# Reading a nanobody's interface with a putative thioesterase

The target was a putative thioesterase from Actinomycetes: MNDLTGLQAQRDFDVTDADTAAALGSGTVGVLGTPRLLAWLEAATVSALDGRLGDGETSVGTRVDLKHRKPSAVGSTVRCAAEVTGHDGRKLEFRATAHADDGTLLAEAAIHRAIVDESAFA

The starting binder was a 116-residue nanobody: EVQLVESGGGLVQAGGSLRLSCAASGSIFGIVAMGWYRQAPGKQRVVVASISSGGYPAYSNSVKGRFTISRDNAKNTVYLQMNSLKPEDTAVYYCWLIDEDFDEYWGQGTQVTVSS

Structure prediction before any mutation:
Amino acid sequence: MNDLTGLQAQRDFDVTDADTAAALGSGTVGVLGTPRLLAWLEAATVSALDGRLGDGETSVGTRVDLKHRKPSAVGSTVRCAAEVTGHDGRKLEFRATAHADDGTLLAEAAIHRAIVDESAFA
Amino acid sequence: EVQLVESGGGLVQAGGSLRLSCAASGSIFGIVAMGWYRQAPGKQRVVVASISSGGYPAYSNSVKGRFTISRDNAKNTVYLQMNSLKPEDTAVYYCWLIDEDFDEYWGQGTQVTVSS
């Protein structure tokens, strides 16, 4: 069993018209929708595990505690970072954050993922 | 407190043009975006166009290519140029602003009526 604690990654995303709460149907506001931001944070958690899971393994998100602190307008860039903070068997815990280009904290989250066999989800 | 004042609405024939403007005044800090929403009779208020504090415009699909949003940074004013107007654009148009703390501010609304 490999120790995955401390693995980390960073992903940058540009906010487009398709990423707003209005476009996603999660609200009426024309700024980055929280569901899209969560997807980007989870993408960072996936990137942190790249090349570190066994053959035939993947991971799925299982729990999220997200605080979306500041809005992001269309045309802005969001830097998502994730780090493994705990590893208990096949269960992983992450700390994830989102920052604006100027370093402003936009969001923070605790994210849980479970390592699963790909064949179980074919 | 933040105050948004719209102008430029009215009655116009289909195919015509109108220019809306909205001036923001008061204690305005940390503006993320300004823009317009509209509400047709019996419908929800929906976003039409927005422009970020950095000048990046965004449009709903129904108005792309016909409407242009712009801003005057010195005056905290945004403009909506509405060309090729259709009867389906008939609505109350509301100026909108969102700041860095997710606080939204709304104008009183201006009626736009497009006759066939």

Residues are numbered sequentially along each chain, without an antibody numbering scheme. Every structure described here, and every gain or loss in binding, was a computational estimate and was not measured.

The site centered on two target loops, Thr28 to Val31 and Arg69 to Val74, the latter flanked by strand residues His68 and Gly75. From the binder's CDR3, Phe102 lay along target His68 to Pro71, Ile98 met Val31, and Asp101 paired with Lys70. Val32 of CDR1 rested on target Pro71 and Ala73, while Tyr56 and Ala58 of CDR2 covered Val74. In the framework, Tyr37 hydrogen-bonded to the target backbone at Thr28 and Gly30, and Lys64 formed a salt bridge with Asp17 on a target helix.

## Trial 1: F102D

F102D put a carboxylate in CDR3 where a phenyl ring had rested against target His68, Arg69, Lys70 and Pro71. The complex was predicted to be far weaker than with the starting design, which remained the current lead. No reliable pose emerged. Despite the basic residues nearby, a negative charge apparently could not replace the ring's packing.

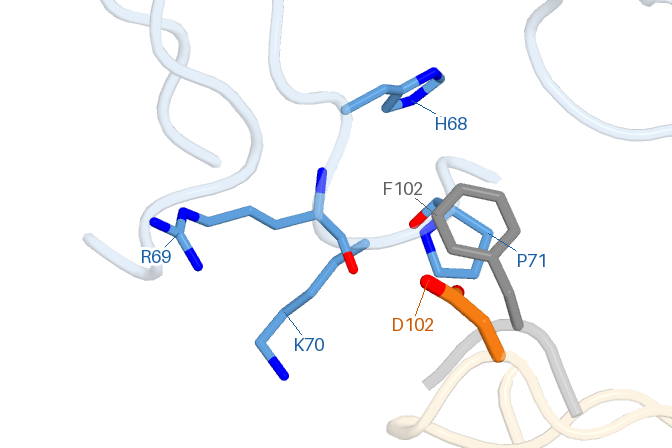
F102D overlaid on the earlier pose, with the old side chain gray, the new one orange, and target His68 to Pro71 blue. Only one of the repeated predictions is pictured each time, with dashes for its possible hydrogen bonds; only those that persist from model to model count as bonds in the text.

## Trial 2: Y56S

Y56S shortened the CDR2 tyrosine that covered target Val74 and Gly75. In the prediction, this mutant looked like a long step backward. It could not be placed with confidence, probably because serine kept a hydroxyl but lost the flat surface that suits a valine and a glycine backbone.

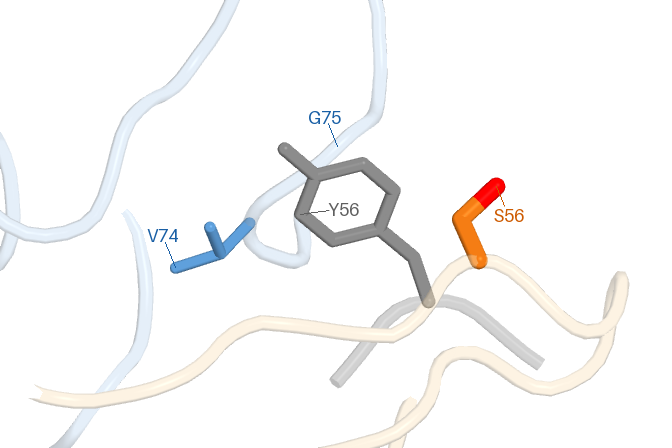
Y56S beside target Val74 and Gly75.

## Trial 3: F102L

F102L exchanged the ring along target His68 to Pro71 for a branched aliphatic group. The computed effect on binding was strongly detrimental, and the binder's position became uncertain. Hydrophobicity alone seemed insufficient here.

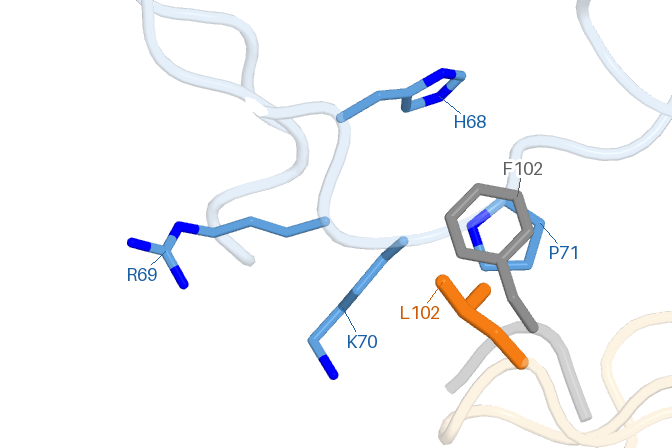
F102L overlaid on the earlier pose, beside target His68 to Pro71.

## Trial 4: F102M

F102M offered the same target stretch a flexible thioether in place of the ring. Applied to this binder, it was predicted to be very harmful to binding. There was again no dependable pose. Methionine can adapt to many nonpolar surfaces, so this result, alongside leucine's, suggested a need for a broad, rigid face.

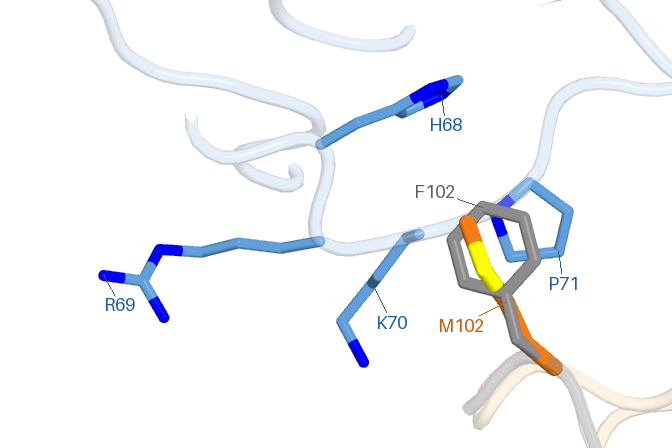
F102M beside target His68 to Pro71.

## Trial 5: S52I, Y59K and I98V

In CDR2, S52I enlarged a serine that grazed target Ala73 and Val74, and Y59K replaced a tyrosine at the edge of target Asp17. In CDR3, I98V trimmed the side chain against target Val31. The variant was expected to bind far more loosely than the current lead. Without a trustworthy pose, there was no evidence of a new salt bridge to Asp17, and the loss could not be assigned to one change.

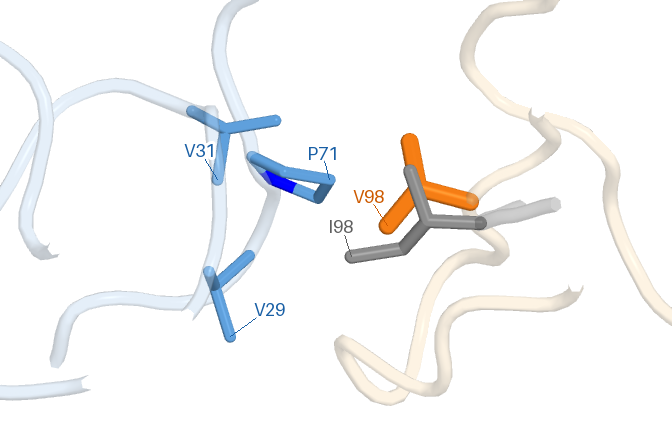
I98V with target Val29, Val31 and Pro71.

## Trial 6: S50T

S50T added a methyl group to a CDR2 serine that lightly touched target Gly30. Judged against the current lead, it improved predicted binding and was carried forward. Thr50 made the same marginal contact, so the contacts did not explain the gain. Its beta branch may have steadied the local backbone.

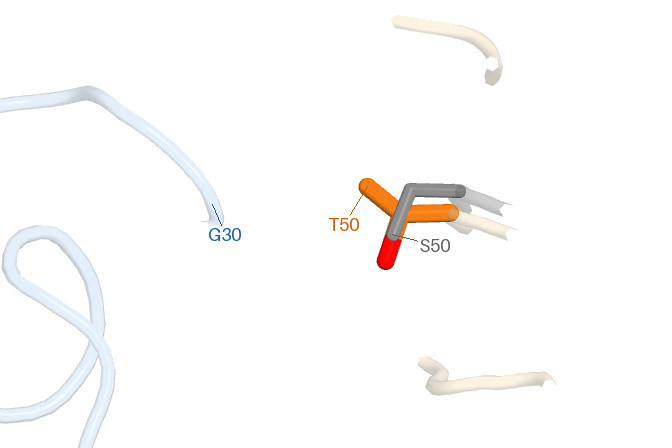
S50T beside target Gly30.

## Trial 7: T50D

T50D replaced that new threonine, near target Gly30, with a charged side chain. The modelled complex was much weaker than the current lead's. The binder adopted a different pose, with Asp50 against target Met1 and Arg90 and salt-bridged to the latter. The original interface probably accommodated a small neutral residue more readily than a carboxylate, which is costly to strip of water.

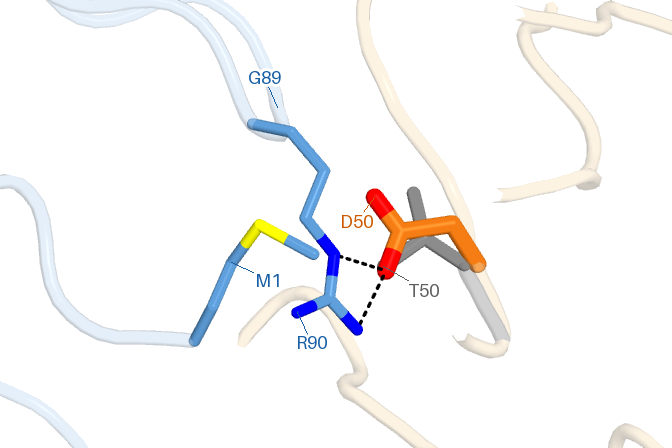
T50D with target Met1, Gly89 and Arg90, the old binder overlaid on the new pose.

## Trial 8: E104D

E104D removed a methylene from a CDR3 glutamate that skimmed target Val29. Frankly, the mutant looked like a major setback in the calculation. Asp104 had no consistent contact with the target. Since the charge was preserved, reach or loop conformation may have mattered, but losing so faint a contact hardly explained the size of the drop.

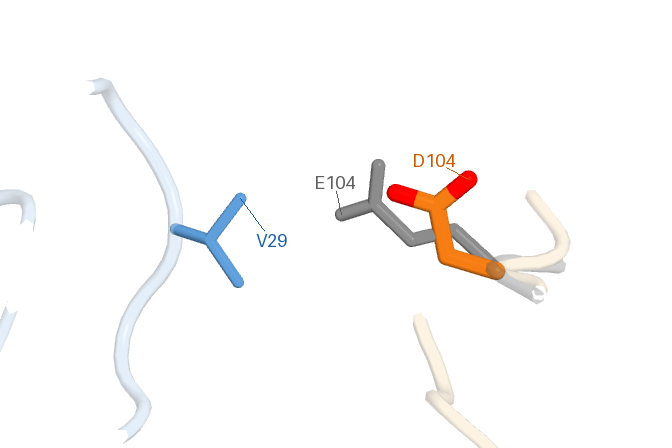
E104D near target Val29.

## Trial 9: D99F, D101E and F102I

These changes all fell in CDR3. D99F replaced an aspartate that brushed target Pro71, D101E lengthened the partner of target Lys70, and F102I removed the ring along His68 to Pro71. Their joint effect on predicted binding was severely unfavorable, leaving no credible pose. Loss of the ring was a plausible cause given the earlier trials, although it was not isolated here.

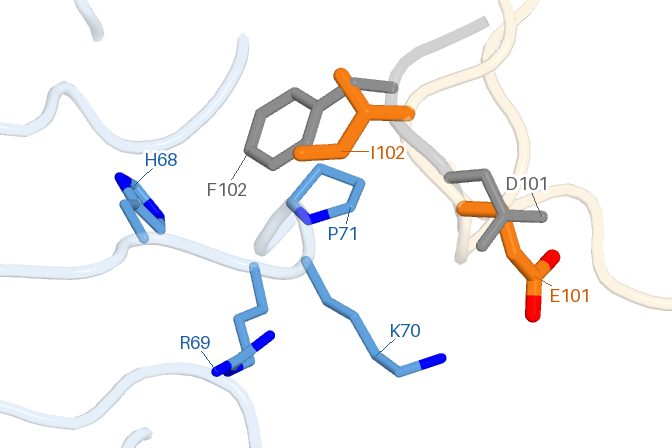
F102I and D101E with target His68 to Pro71.

## Trial 10: Y59T

Y59T put a small branched residue in place of the CDR2 tyrosine that only just reached target Asp17. The change was predicted to damage binding badly, and the binder could not be positioned reliably. The tyrosine's slight contact did not account for this; perhaps its ring supported the nanobody's own structure.

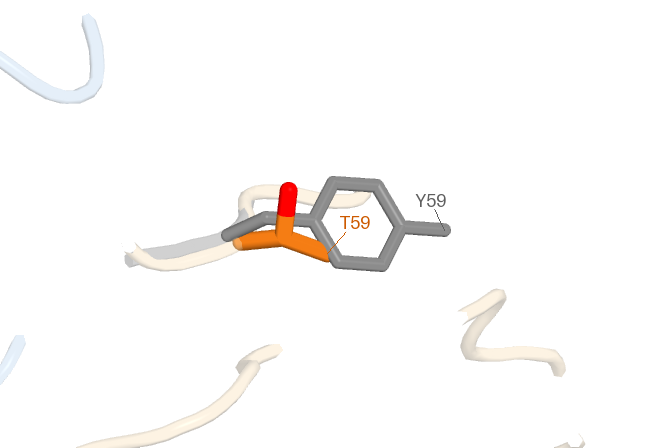
Y59T overlaid on the earlier pose, with no target residue close enough to draw.

## Trial 11: Y56Q, I98M and D99S

Y56Q replaced the ring over target Val74 and Gly75. I98M altered a side chain that by now rested on both Val31 and Pro71 of the target, and D99S removed a charge at the fringe of Pro71. This binder was computed to be far looser than the current lead. Its contacts were unresolved. Trading a ring and a branched residue for flexible chains may have loosened both patches, but the effects could not be separated.

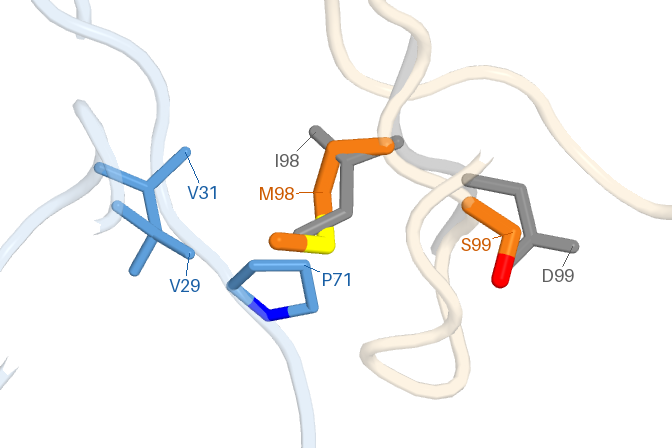
I98M and D99S with target Val29, Val31 and Pro71.

## Trial 12: Y56R

Y56R introduced a long, cationic side chain where tyrosine had covered target Val74 and Gly75. Relative to the current lead, it sharply diminished predicted binding. The pose changed, and Arg56 hydrogen-bonded to the backbone of Ala122 at the target's C terminus. Like serine, arginine seemed a poor substitute for the ring on that uncharged patch.

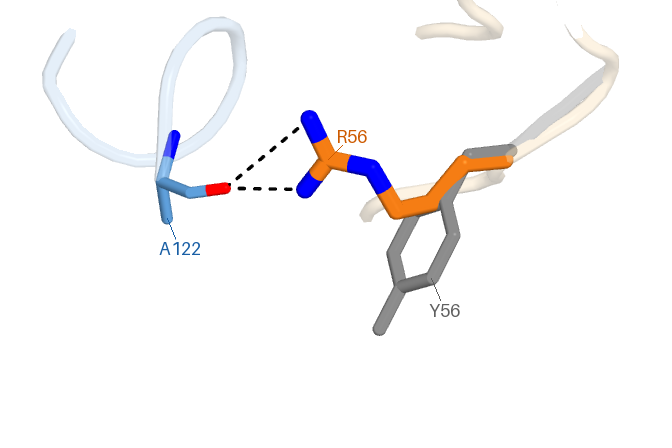
Y56R with target Ala122, the old binder overlaid on the new pose.

## Trial 13: S52M, Y56F and F102L

S52M extended the serine bordering target Ala73 and Val74, Y56F took the hydroxyl off the ring over Val74 and Gly75, and F102L replaced the ring along His68 to Pro71. The complex was predicted to hold together far less tightly than the current lead's, and no convincing pose was found. F102L had already been damaging alone, so this said little about whether Tyr56 needed its hydroxyl.

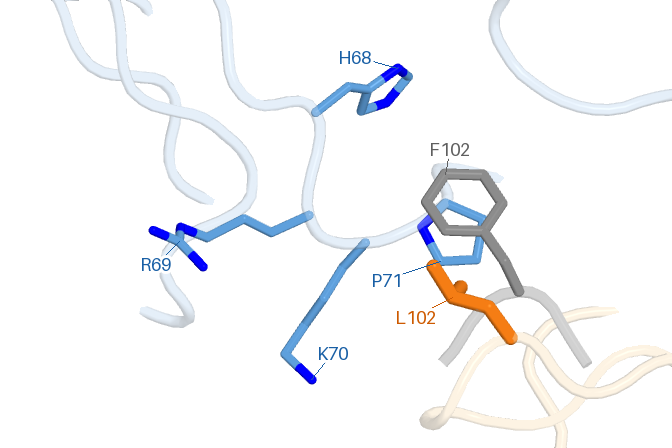
F102L overlaid on the earlier pose, with target His68 to Pro71.

## Trial 14: S52W, W96R and I98Y

S52W added bulk beside target Ala73 and Val74. In CDR3, W96R replaced a tryptophan in glancing contact with target Val29 and Val31, and I98Y enlarged the residue seated on Val31 and Pro71. As modelled, the mutant looked like a large step backward, with no settled placement. Crowding or a charge next to the valines could each have contributed.

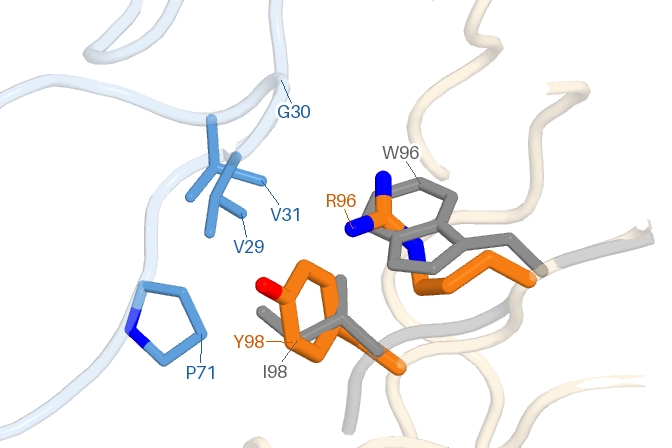
I98Y and W96R overlaid on the earlier pose, with target Val29, Gly30, Val31 and Pro71.

## Trial 15: F102W

F102W substituted an indole for the phenyl ring along target His68 to Pro71. The predicted effect on binding was favorable, and the change joined S50T in the current lead. Trp102 kept the old contacts, reached target Val31, and hydrogen-bonded to the backbone of His68 and Arg69. It thus engaged both target loops. The likely advantage was a larger flat face with added polar anchoring, consistent with the losses seen for every nonaromatic replacement.

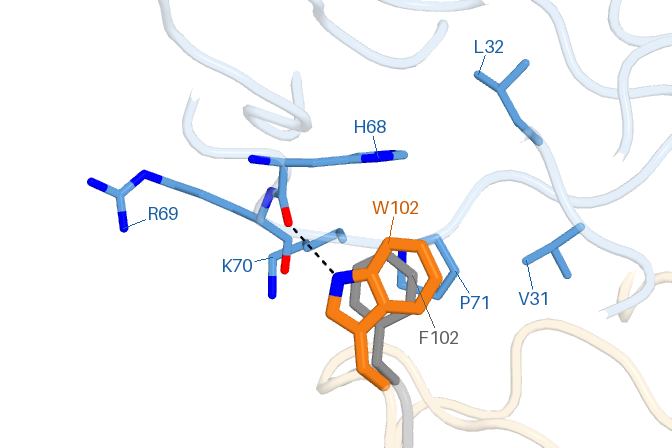
F102W with target Val31, Leu32 and His68 to Pro71.

## Trial 16: G54K, D99L and D101S

G54K added a side chain at a CDR2 position with no persistent target contact. D99L made the residue bordering target Pro71 nonpolar, and D101S removed the carboxylate paired with target Lys70. Judged against the current lead, the combination improved computed binding, and all three changes were kept.

Neither Lys54 nor Ser101 held a steady contact, and Leu99 still only brushed Pro71. However, the binder's unchanged Glu100 took over the salt bridge to target Lys70. Removing the acids on either side may have favored that pairing, though no single change could be credited.

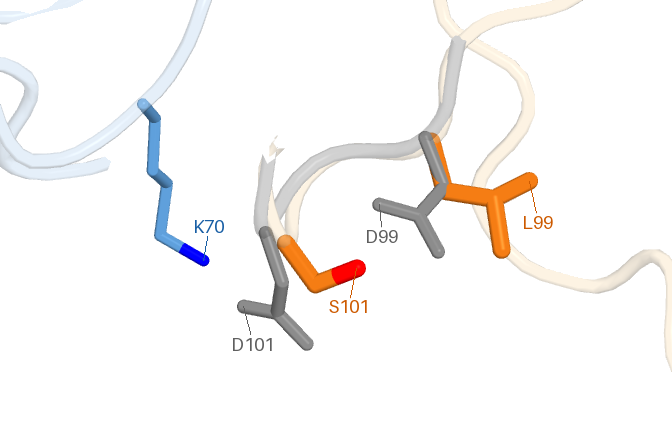
D99L and D101S near target Lys70.

## Trial 17: Y56K

Y56K placed a flexible, amine-tipped chain where the ring had lain on target Val74 and Gly75. It was predicted to be detrimental to binding, and the current lead was retained. Lys56 still lay against Gly75 but lost Val74, suggesting that its narrow chain replaced only part of the ring's surface.

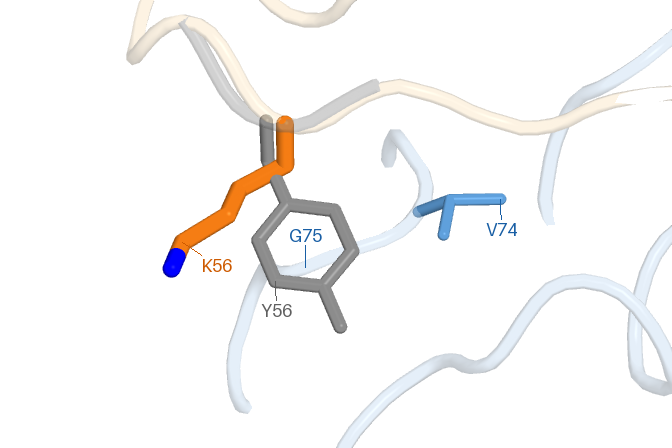
Y56K beside target Val74 and Gly75.

## The resulting design and the target's preferences

The best design came from trial 16 and carried S50T, G54K, D99L, D101S and F102W. It was predicted to bind far better than the start, with a confidently modelled interface.

Its sequence was: EVQLVESGGGLVQAGGSLRLSCAASGSIFGIVAMGWYRQAPGKQRVVVATISSKGYPAYSNSVKGRFTISRDNAKNTVYLQMNSLKPEDTAVYYCWLILESWDEYWGQGTQVTVSS

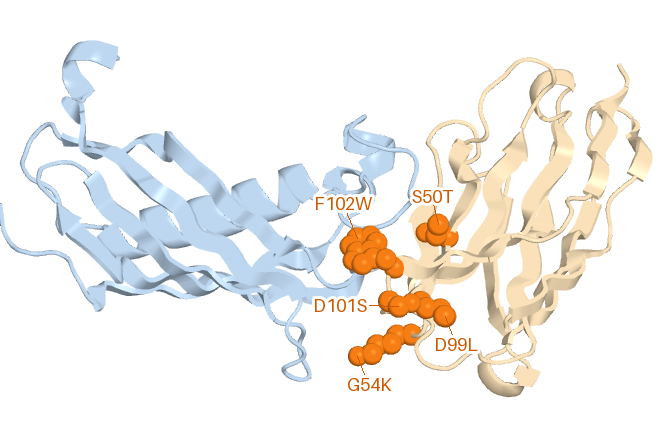
The whole final complex, with the target pale blue, the binder pale orange, and side chains that differ from the start as orange spheres.

The predictions favored a large aromatic residue at binder position 102, with tryptophan the best tried, spanning target Val31 and His68 to Pro71 and hydrogen-bonding to the backbone. They also favored tyrosine at 56 over target Val74 and Gly75, and a small, neutral threonine at 50. Every lead kept an acidic CDR3 partner for target Lys70, supplied by either position 100 or 101.

The rest of the interface came from nonpolar packing by binder Val32, Ala58 and Ile98, hydrogen bonds from Tyr37 to the target backbone, and the salt bridge from Lys64 to target Asp17, although none of these was tested alone. The predictions argued against nonaromatic residues at 102, small or positively charged ones at 56, and aspartate at 50. They also argued against shortening binder Tyr59 or Glu104, however peripheral their contacts appeared.